The target is an abortive phage resistance protein from Cyanophyceae, possibly a single domain of it: MNKKKSSIKNKKEITNRGYSDRNNTVERRGETRKRLLIVCEGQETEPNYFNSLYKNLNKIHLYIQVKGAGRVTLSLVEKAIELKNEDGEYNEVWCVFDRDFKSENNNQQNFNRAIALALKENIRLAISNDAFELWYLLHYEYYTSATHRNNLSQKLEERLGKKYEKNLDLYEQYLKQRQQTAIKNAENLWKDTSSDTTKAIYFDKQHPENFPEITDQLIHEFTRKHNINPSTTVYSLVQRLIYLSEND

The starting binder is a nanobody, numbered sequentially along its chain: QVQLQESGGGLVQAGGSLRLSCAASERIDDFYSIGWFRQGPGKEREFAAAIRMKIKIAYYADSVKGRFTISRDNDKNTVYLQMNSLKPDDTAVYYCAAIKSPDSPDYDDPGSYDYWGQGTQVTVSS

Folding the sequences together gives this model.
Amino acid sequence: MNKKKSSIKNKKEITNRGYSDRNNTVERRGETRKRLLIVCEGQETEPNYFNSLYKNLNKIHLYIQVKGAGRVTLSLVEKAIELKNEDGEYNEVWCVFDRDFKSENNNQQNFNRAIALALKENIRLAISNDAFELWYLLHYEYYTSATHRNNLSQKLEERLGKKYEKNLDLYEQYLKQRQQTAIKNAENLWKDTSSDTTKAIYFDKQHPENFPEITDQLIHEFTRKHNINPSTTVYSLVQRLIYLSEND
Amino acid sequence: QVQLQESGGGLVQAGGSLRLSCAASERIDDFYSIGWFRQGPGKEREFAAAIRMKIKIAYYADSVKGRFTISRDNDKNTVYLQMNSLKPDDTAVYYCAAIKSPDSPDYDDPGSYDYWGQGTQVTVSS
Repeated sequence: MNKKKSSIKNKKEITNRGYSDRNNTVERRGETRKRLLIVCEGQETEPNYFNSLYKNLNKIHLYIQVKGAGRVTLSLVEKAIELKNEDGEYNEVWCVFDRDFKSENNNQQNFNRAIALALKENIRLAISNDAFELWYLLHYEYYTSATHRNNLSQKLEERLGKKYEKNLDLYEQYLKQRQQTAIKNAENLWKDTSSDTTKAIYFDKQHPENFPEITDQLIHEFTRKHNINPSTTVYSLVQRLIYLSEND
Repeated sequence: QVQLQESGGGLVQAGGSLRLSCAASERIDDFYSIGWFRQGPGKEREFAAAIRMKIKIAYYADSVKGRFTISRDNDKNTVYLQMNSLKPDDTAVYYCAAIKSPDSPDYDDPGSYDYWGQGTQVTVSS
């Protein structure tokens, strides 16, 4: 399976030496898959999860690349822009990170700046308050209580029946068969915490290409919703991956 | 050793324009970010503009957004600050500053900047 739209220039073995032209055009010869980049705060948990999810998807229509960046908020979005610029043409870029008020690099100002930059640069966000482990817990139960991430890890261990460690690959044995439950639980949790004004910010399965016009009001509402504990929009990224894997 | 040299300051009437230059002793592509700060009479040093060199994203203080433009010229190893629609409140010493470290998210914190120029005076008369 092939590559994305190529760069605009270069012809091989013509009068001009030292370059190739095979990647210049929008013509989709040889590469018909959507290319999606996922840039994650964590270097172990999120990459392991998304790579395992991808192994279980049909790869005819979708290619993903997952990068654990070890950065949060504005710094993560800046890294995603760097990767987007270096690696040719991705059709979509997503950043995945936690909302954590106590972290110096996750303060309200940097969080607001990350959201504003991401939306301006057409980078989508999957954000979990208080931690990505909320997404894992929602595979097992509908959880609505505000809590600290240590408590999330504790509850997750009870449901797994084993000690939770960030480097574990949980997808095949524990998460795969519960994925639709997790999507439903996270979606219901997200809807329960807000008005419908932000309803179309993320992937809407019913309107898969509908993206709202970016305004200061939208950025403000988006920021406010992600300050609500518990919440996660990781389900929206998962739904998008499933959708793209099943559709051209 | 990194050196930054500002130029282009001076006296200008309100509504006028100036372009400041910051010449670097090293290639500007070797920096994570280059920016401009300013200090008005009796005021704290404040952020004006910065550019992330690799991704070419520019950031502006709200007070200058829409009026100032930061840009770069790799051939001249120089970063510019084009200042339009100048107001008396823009009167300040303007400093060029640079970050070598890629890990700082705070483009508007003077403490994040490793290197500083000597400053150039901009005076805007009414």

The site is mostly helical. It offers acidic E78, E82 and E86, hydrophobic L74, I81 and L117, polar S75 and N110, and basic R113, with R71 in a neighboring loop. All structures and outcomes here come from computer prediction, with nothing measured in a lab. Every replacement is in the binder, and the partners it touches are the target's.

What does Y32L/P105E/D106S/D108G do to the starting design? In CDR1, Y32 hydrogen-bonds to E78. In CDR3, P105 grazes S75, D106 hydrogen-bonds to N110, and D108 forms a salt bridge with R113.

Predicted affinity decreases sharply, and no reliable binding arrangement emerges. Leucine cannot hydrogen-bond through its side chain and glycine cannot pair with arginine, so several polar links are probably lost together.

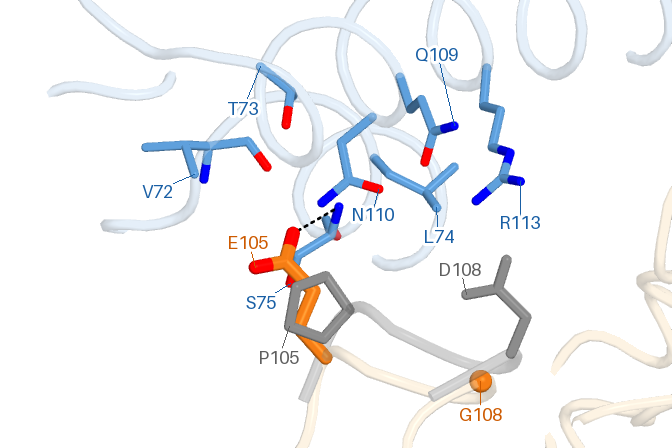
P105E and D108G near target L74, S75, N110 and R113, with old side chains gray, new ones orange and target residues blue. The close-ups each come from a single predicted structure, whose polar contacts are dashed; a bond that most other predictions lack is treated as absent in the text.

How does Y59P/D106M/Y107D fare? Y59 in CDR2 hydrogen-bonds to E78, D106 bonds to N110, and Y107 in CDR3 lies against L74 and R113, hydrogen-bonding to the latter.

It comes out far behind in the prediction, with its placement uncertain. Two rings disappear, and proline may also distort the backbone.

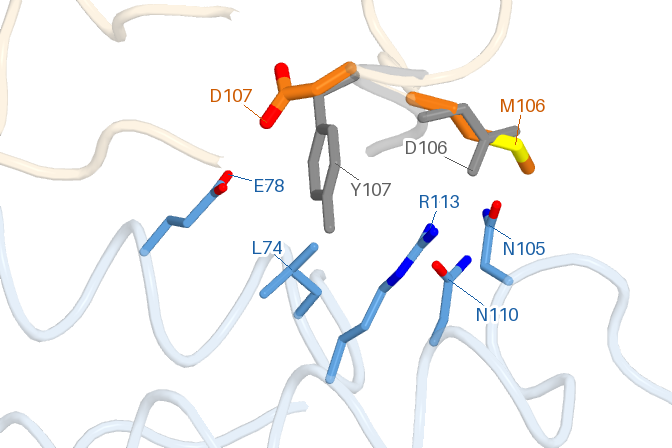
D106M and Y107D, overlaid on the earlier pose, near target L74, N110 and R113.

What about Y32L/P105I/Y107W, which alters the CDR1 bond to E78, the light touch on S75 and the ring against L74 and R113?

This is a much poorer predicted binder that finds no dependable pose. Extra hydrophobic bulk apparently cannot stand in for two tyrosines.

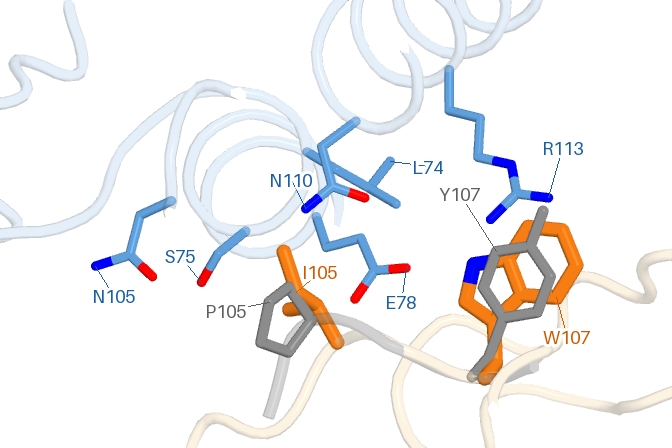
Y107W and P105I near target L74, S75 and R113.

How does K54W/I57T/Y107F compare? In CDR2, K54 rests on E82 and forms salt bridges with E82 and E86, while I57 touches L117. Y107 meets L74 and R113.

It is far inferior by the score, and its docking is unresolved. Losing a positive charge beside two glutamates is a plausible cause, though hydrophobic surface and a hydroxyl go too.

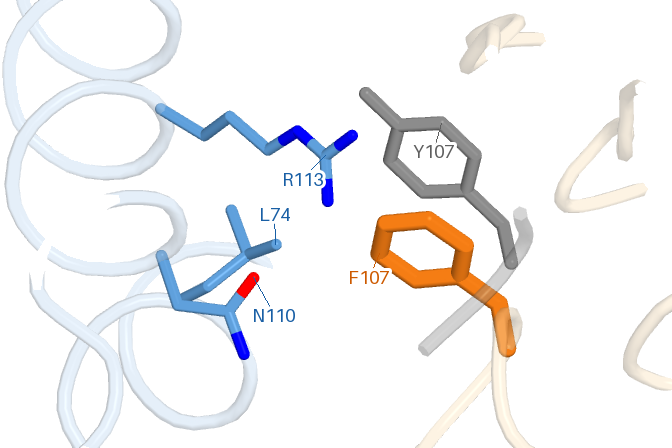
Y107F near target L74, N110 and R113.

What follows from Y32F/I55W/D106E? Y32 bonds to E78, D106 bonds to N110, and I55 in CDR2 nestles against E78, I81 and E82.

The combination is computed to be highly unfavorable, with no trustworthy pose. Phenylalanine lacks the bonding hydroxyl, and tryptophan may crowd the helix.

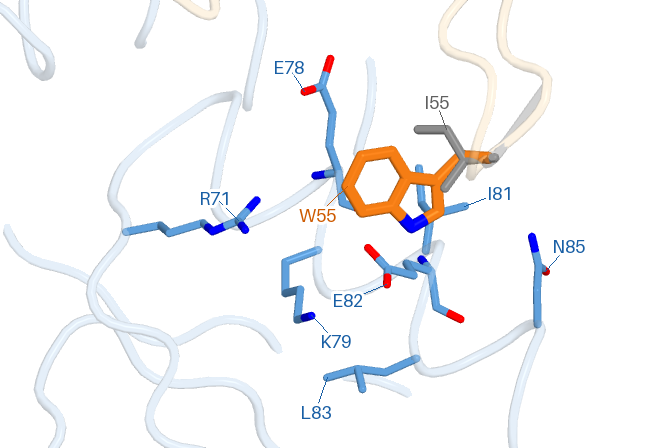
I55W, overlaid on the earlier pose, near target E78, I81 and E82.

Where does D29S/R52V/M53I/P105T land? R52 in CDR2 leans on E78 and forms a salt bridge with it, and P105 grazes S75. D29 in CDR1 and M53 in CDR2 have no lasting target contact.

Predicted affinity increases, and this design becomes the running best. V52 only brushes E78, and S29, I53 and T105 make no steady contact, but binder P102 now rests on R71. The salt bridge is thus dispensable in this combination. A smaller residue may let the loops settle better, though no single replacement can be credited.

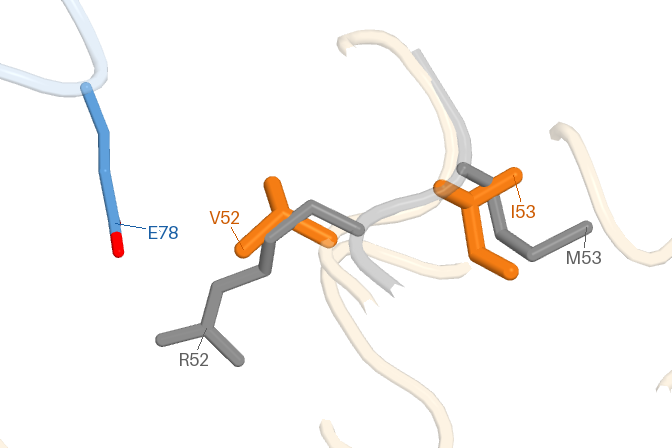
R52V and M53I near target E78.

What happens when Y32Q/I55P/D106R/D108S is added to that design? Y32 here bonds to both R71 and E78, I55 sits against E78, I81 and E82, and the aspartates engage N110 and R113.

The design falls far behind in the prediction and has no settled placement. Swapping two negative charges for a positive and a neutral residue probably suits the area around R113 poorly.

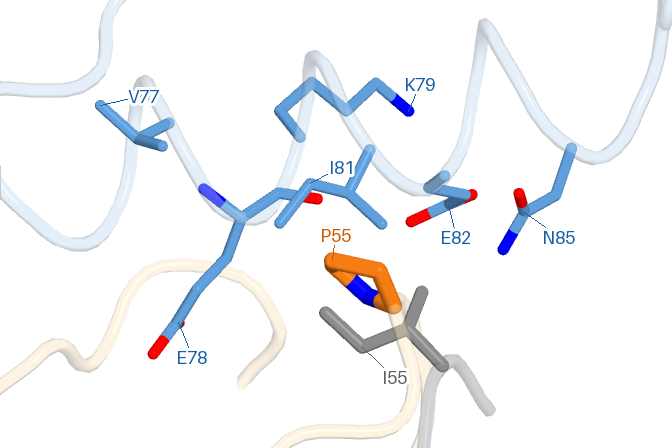
I55P, overlaid on the earlier pose, near target E78, I81 and E82.

How does I55S/Y59F/Y107L turn out? I55 covers E78, I81 and E82, Y59 touches L74 and bonds to E78, and Y107 meets L74 and R113.

Predicted affinity drops steeply, leaving the complex uncertain. Both tyrosine hydroxyls are gone, and serine likely covers little of the helix.

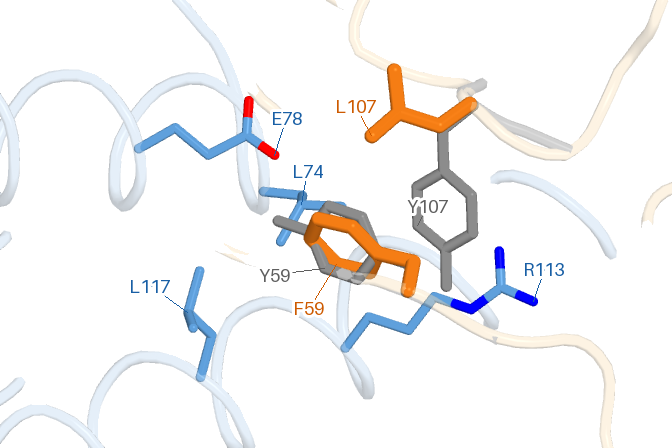
Y59F and Y107L, overlaid on the earlier pose, near target L74, E78 and R113.

What is the effect of I55L/I57T/Y59Q, all in CDR2? The old residues touch, in order, E78, I81 and E82; I81 and L117; and L74 and E78.

The result is far inferior by the score, without a credible pose. Threonine and glutamine are probably too polar for the hydrophobic patch, and leucine's part cannot be separated from theirs.

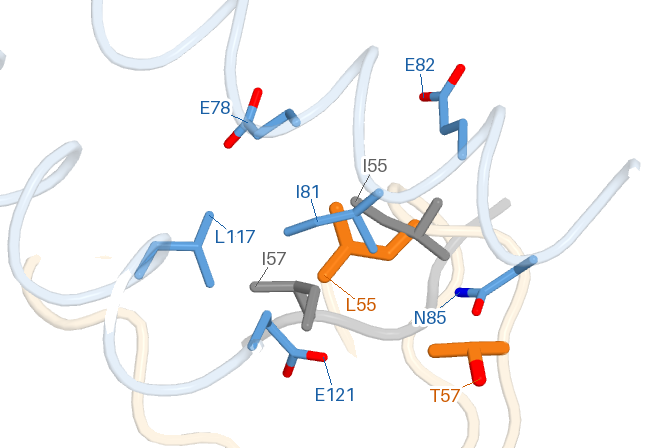
I55L and I57T near target E78, I81, E82 and L117.

And I57H/Y59M, which changes the residue against I81 and L117 and the one against L74 and E78?

It is a much weaker predicted binder whose position stays unresolved. Histidine brings polarity to a greasy spot, and methionine cannot reproduce the hydroxyl's bond to E78, so either could be responsible.

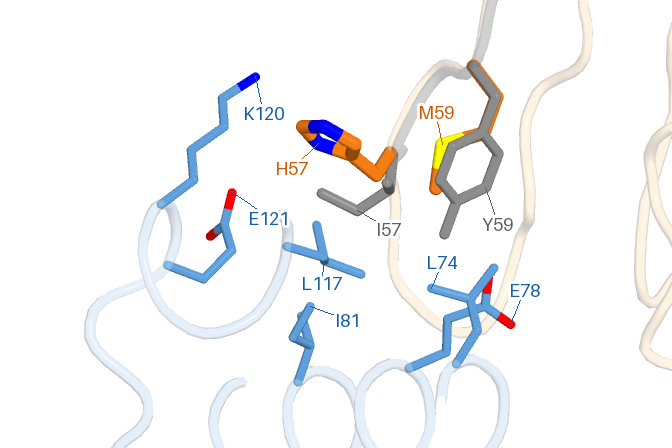
I57H and Y59M, overlaid on the earlier pose, near target L74, E78, I81 and L117.

What does I57A/Y107A bring, given that I57 touches I81 and L117 while Y107 touches L74 and R113?

The pair is computed to be strongly unfavorable, and no firm pose appears. Alanines likely leave the target's hydrophobic residues uncovered in two places.

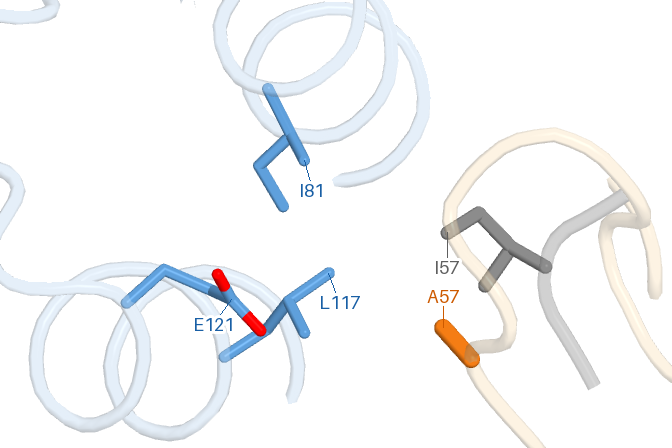
I57A near target I81, L117 and E121.

How does Y107W/D108N perform? Both old residues engage R113, one by a hydrogen bond and one by a salt bridge, and Y107 also touches L74.

Predicted affinity decreases greatly, with no reliable docking. Asparagine keeps aspartate's size but loses its charge, and tryptophan may not fit the tyrosine's space.

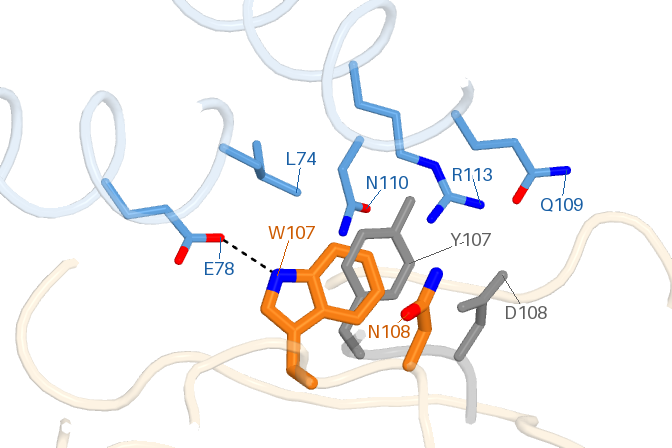
Y107W and D108N near target L74, N110 and R113.

What comes of P102Y/D106N in CDR3, where P102 rests on R71 and D106 bonds to N110?

This design comes out far behind in the prediction. Y102 still rests on R71 and N106 still bonds to N110, but the binder shifts on the target. Those contacts do not explain the loss, which may reflect proline's missing rigidity or aspartate's missing charge.

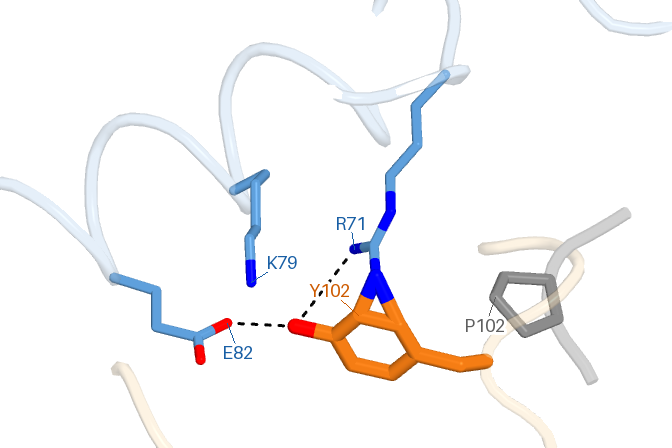
P102Y near target R71, K79 and E82.

How does Y59H/P102Q/D106L measure up? The old residues contact L74 and E78, R71, and N110, respectively.

It is a far poorer predicted binder, lacking a convincing pose. Histidine may be too short to reach E78, glutamine may loosen the loop, and leucine offers N110 no bonding group.

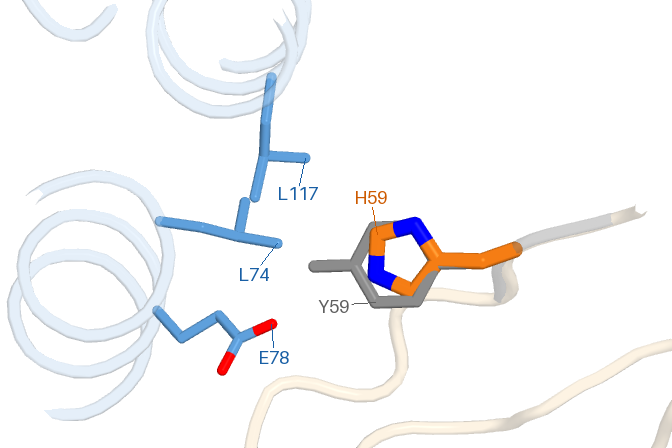
Y59H, overlaid on the earlier pose, near target L74, E78 and L117.

What about P102E/D106H/Y107W, which revises the CDR3 contacts with R71, N110, L74 and R113?

Predicted affinity falls heavily, and the placement is doubtful. Glutamate could in principle pair with R71, but any such benefit seems outweighed by changes to the loop's shape and fit.

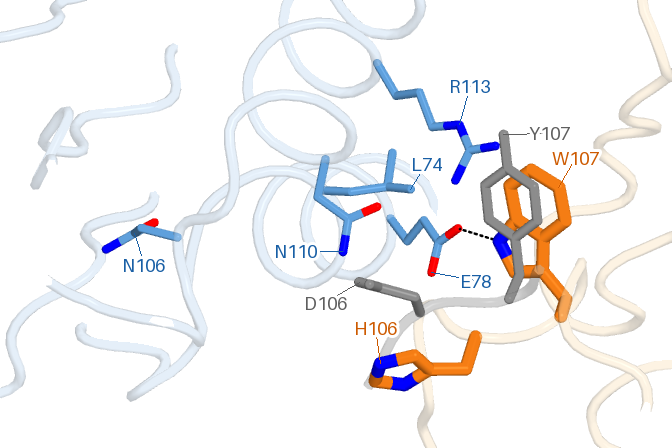
Y107W and D106H near target L74, N110 and R113.

What does I34M/I99T do? Neither I34 in CDR1 nor I99 in CDR3 touches the target steadily.

The design is superior by the score and becomes the running best. M34 and T99 also stay out of contact, yet the backbone of P102 gains a hydrogen bond to S75. The effect is probably indirect, through how CDR3 is supported.

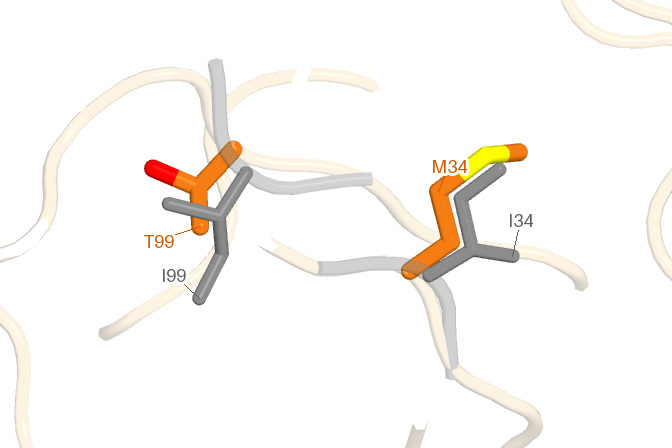
I34M and I99T, with no target residue close enough to draw.

How does S101D/D103N/Y113W fare on top of that? All three of these binder residues lie in CDR3, and none has a lasting target contact.

It comes out ahead in the prediction and is kept. N103 lightly touches the target's G70, R71, S75 and N105, while D101 and W113 make no steady contact. Binder D106 trades N110 for the target's N107, binder Y107 leaves R113 and hydrogen-bonds to E78, and Y59 now lies against R113. A repositioned CDR3 may explain the gain, though the three replacements are not tested separately.

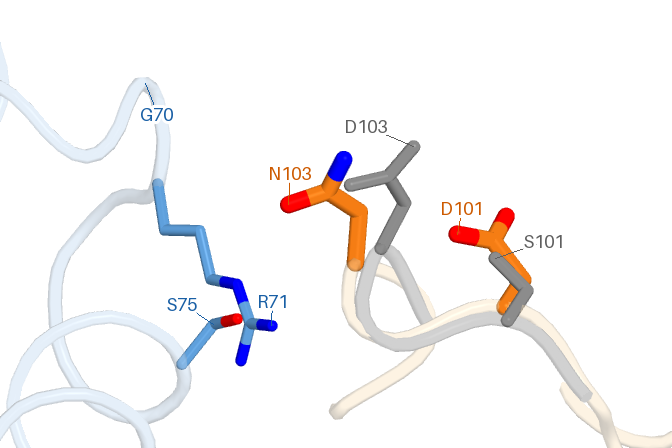
D103N and S101D near target G70, R71 and S75.

The best design overall carries D29S/I34M/R52V/M53I/I99T/S101D/D103N/P105T/Y113W. It has a confidently modelled interface and is a far better predicted binder than the start: QVQLQESGGGLVQAGGSLRLSCAASERISDFYSMGWFRQGPGKEREFAAAIVIKIKIAYYADSVKGRFTISRDNDKNTVYLQMNSLKPDDTAVYYCAATKDPNSTDYDDPGSWDYWGQGTQVTVSS

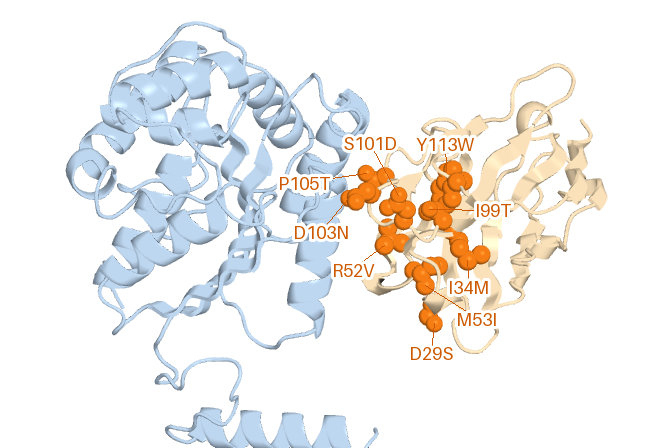
The final complex, with the target pale blue, the binder pale orange and side chains that differ from the start as orange spheres.

The predictions favor surrounding the target's E78 with hydrogen-bonding tyrosines at binder positions 32, 59 and 107. The first also bonds to R71, and the other two cover L74. They favor isoleucines at 55 and 57 over the I81 and L117 patch, a small hydrophobic residue at 52, and complementary charges, with K54 facing E82 and E86 and D108 facing R113. In CDR3, P102 meets R71 and S75, T105 rests on L74 and S75 with a backbone bond to N110, and D106 bonds to the target's N107.

The predictions disfavor stripping those hydroxyls, neutralizing those charges, or making the isoleucines smaller, bulkier or more polar. Since replacements always come in groups, each preference is an inference. The computed gains come mostly from positions with little direct contact, so the predictions favor keeping the main contact residues and adjusting the loops around them.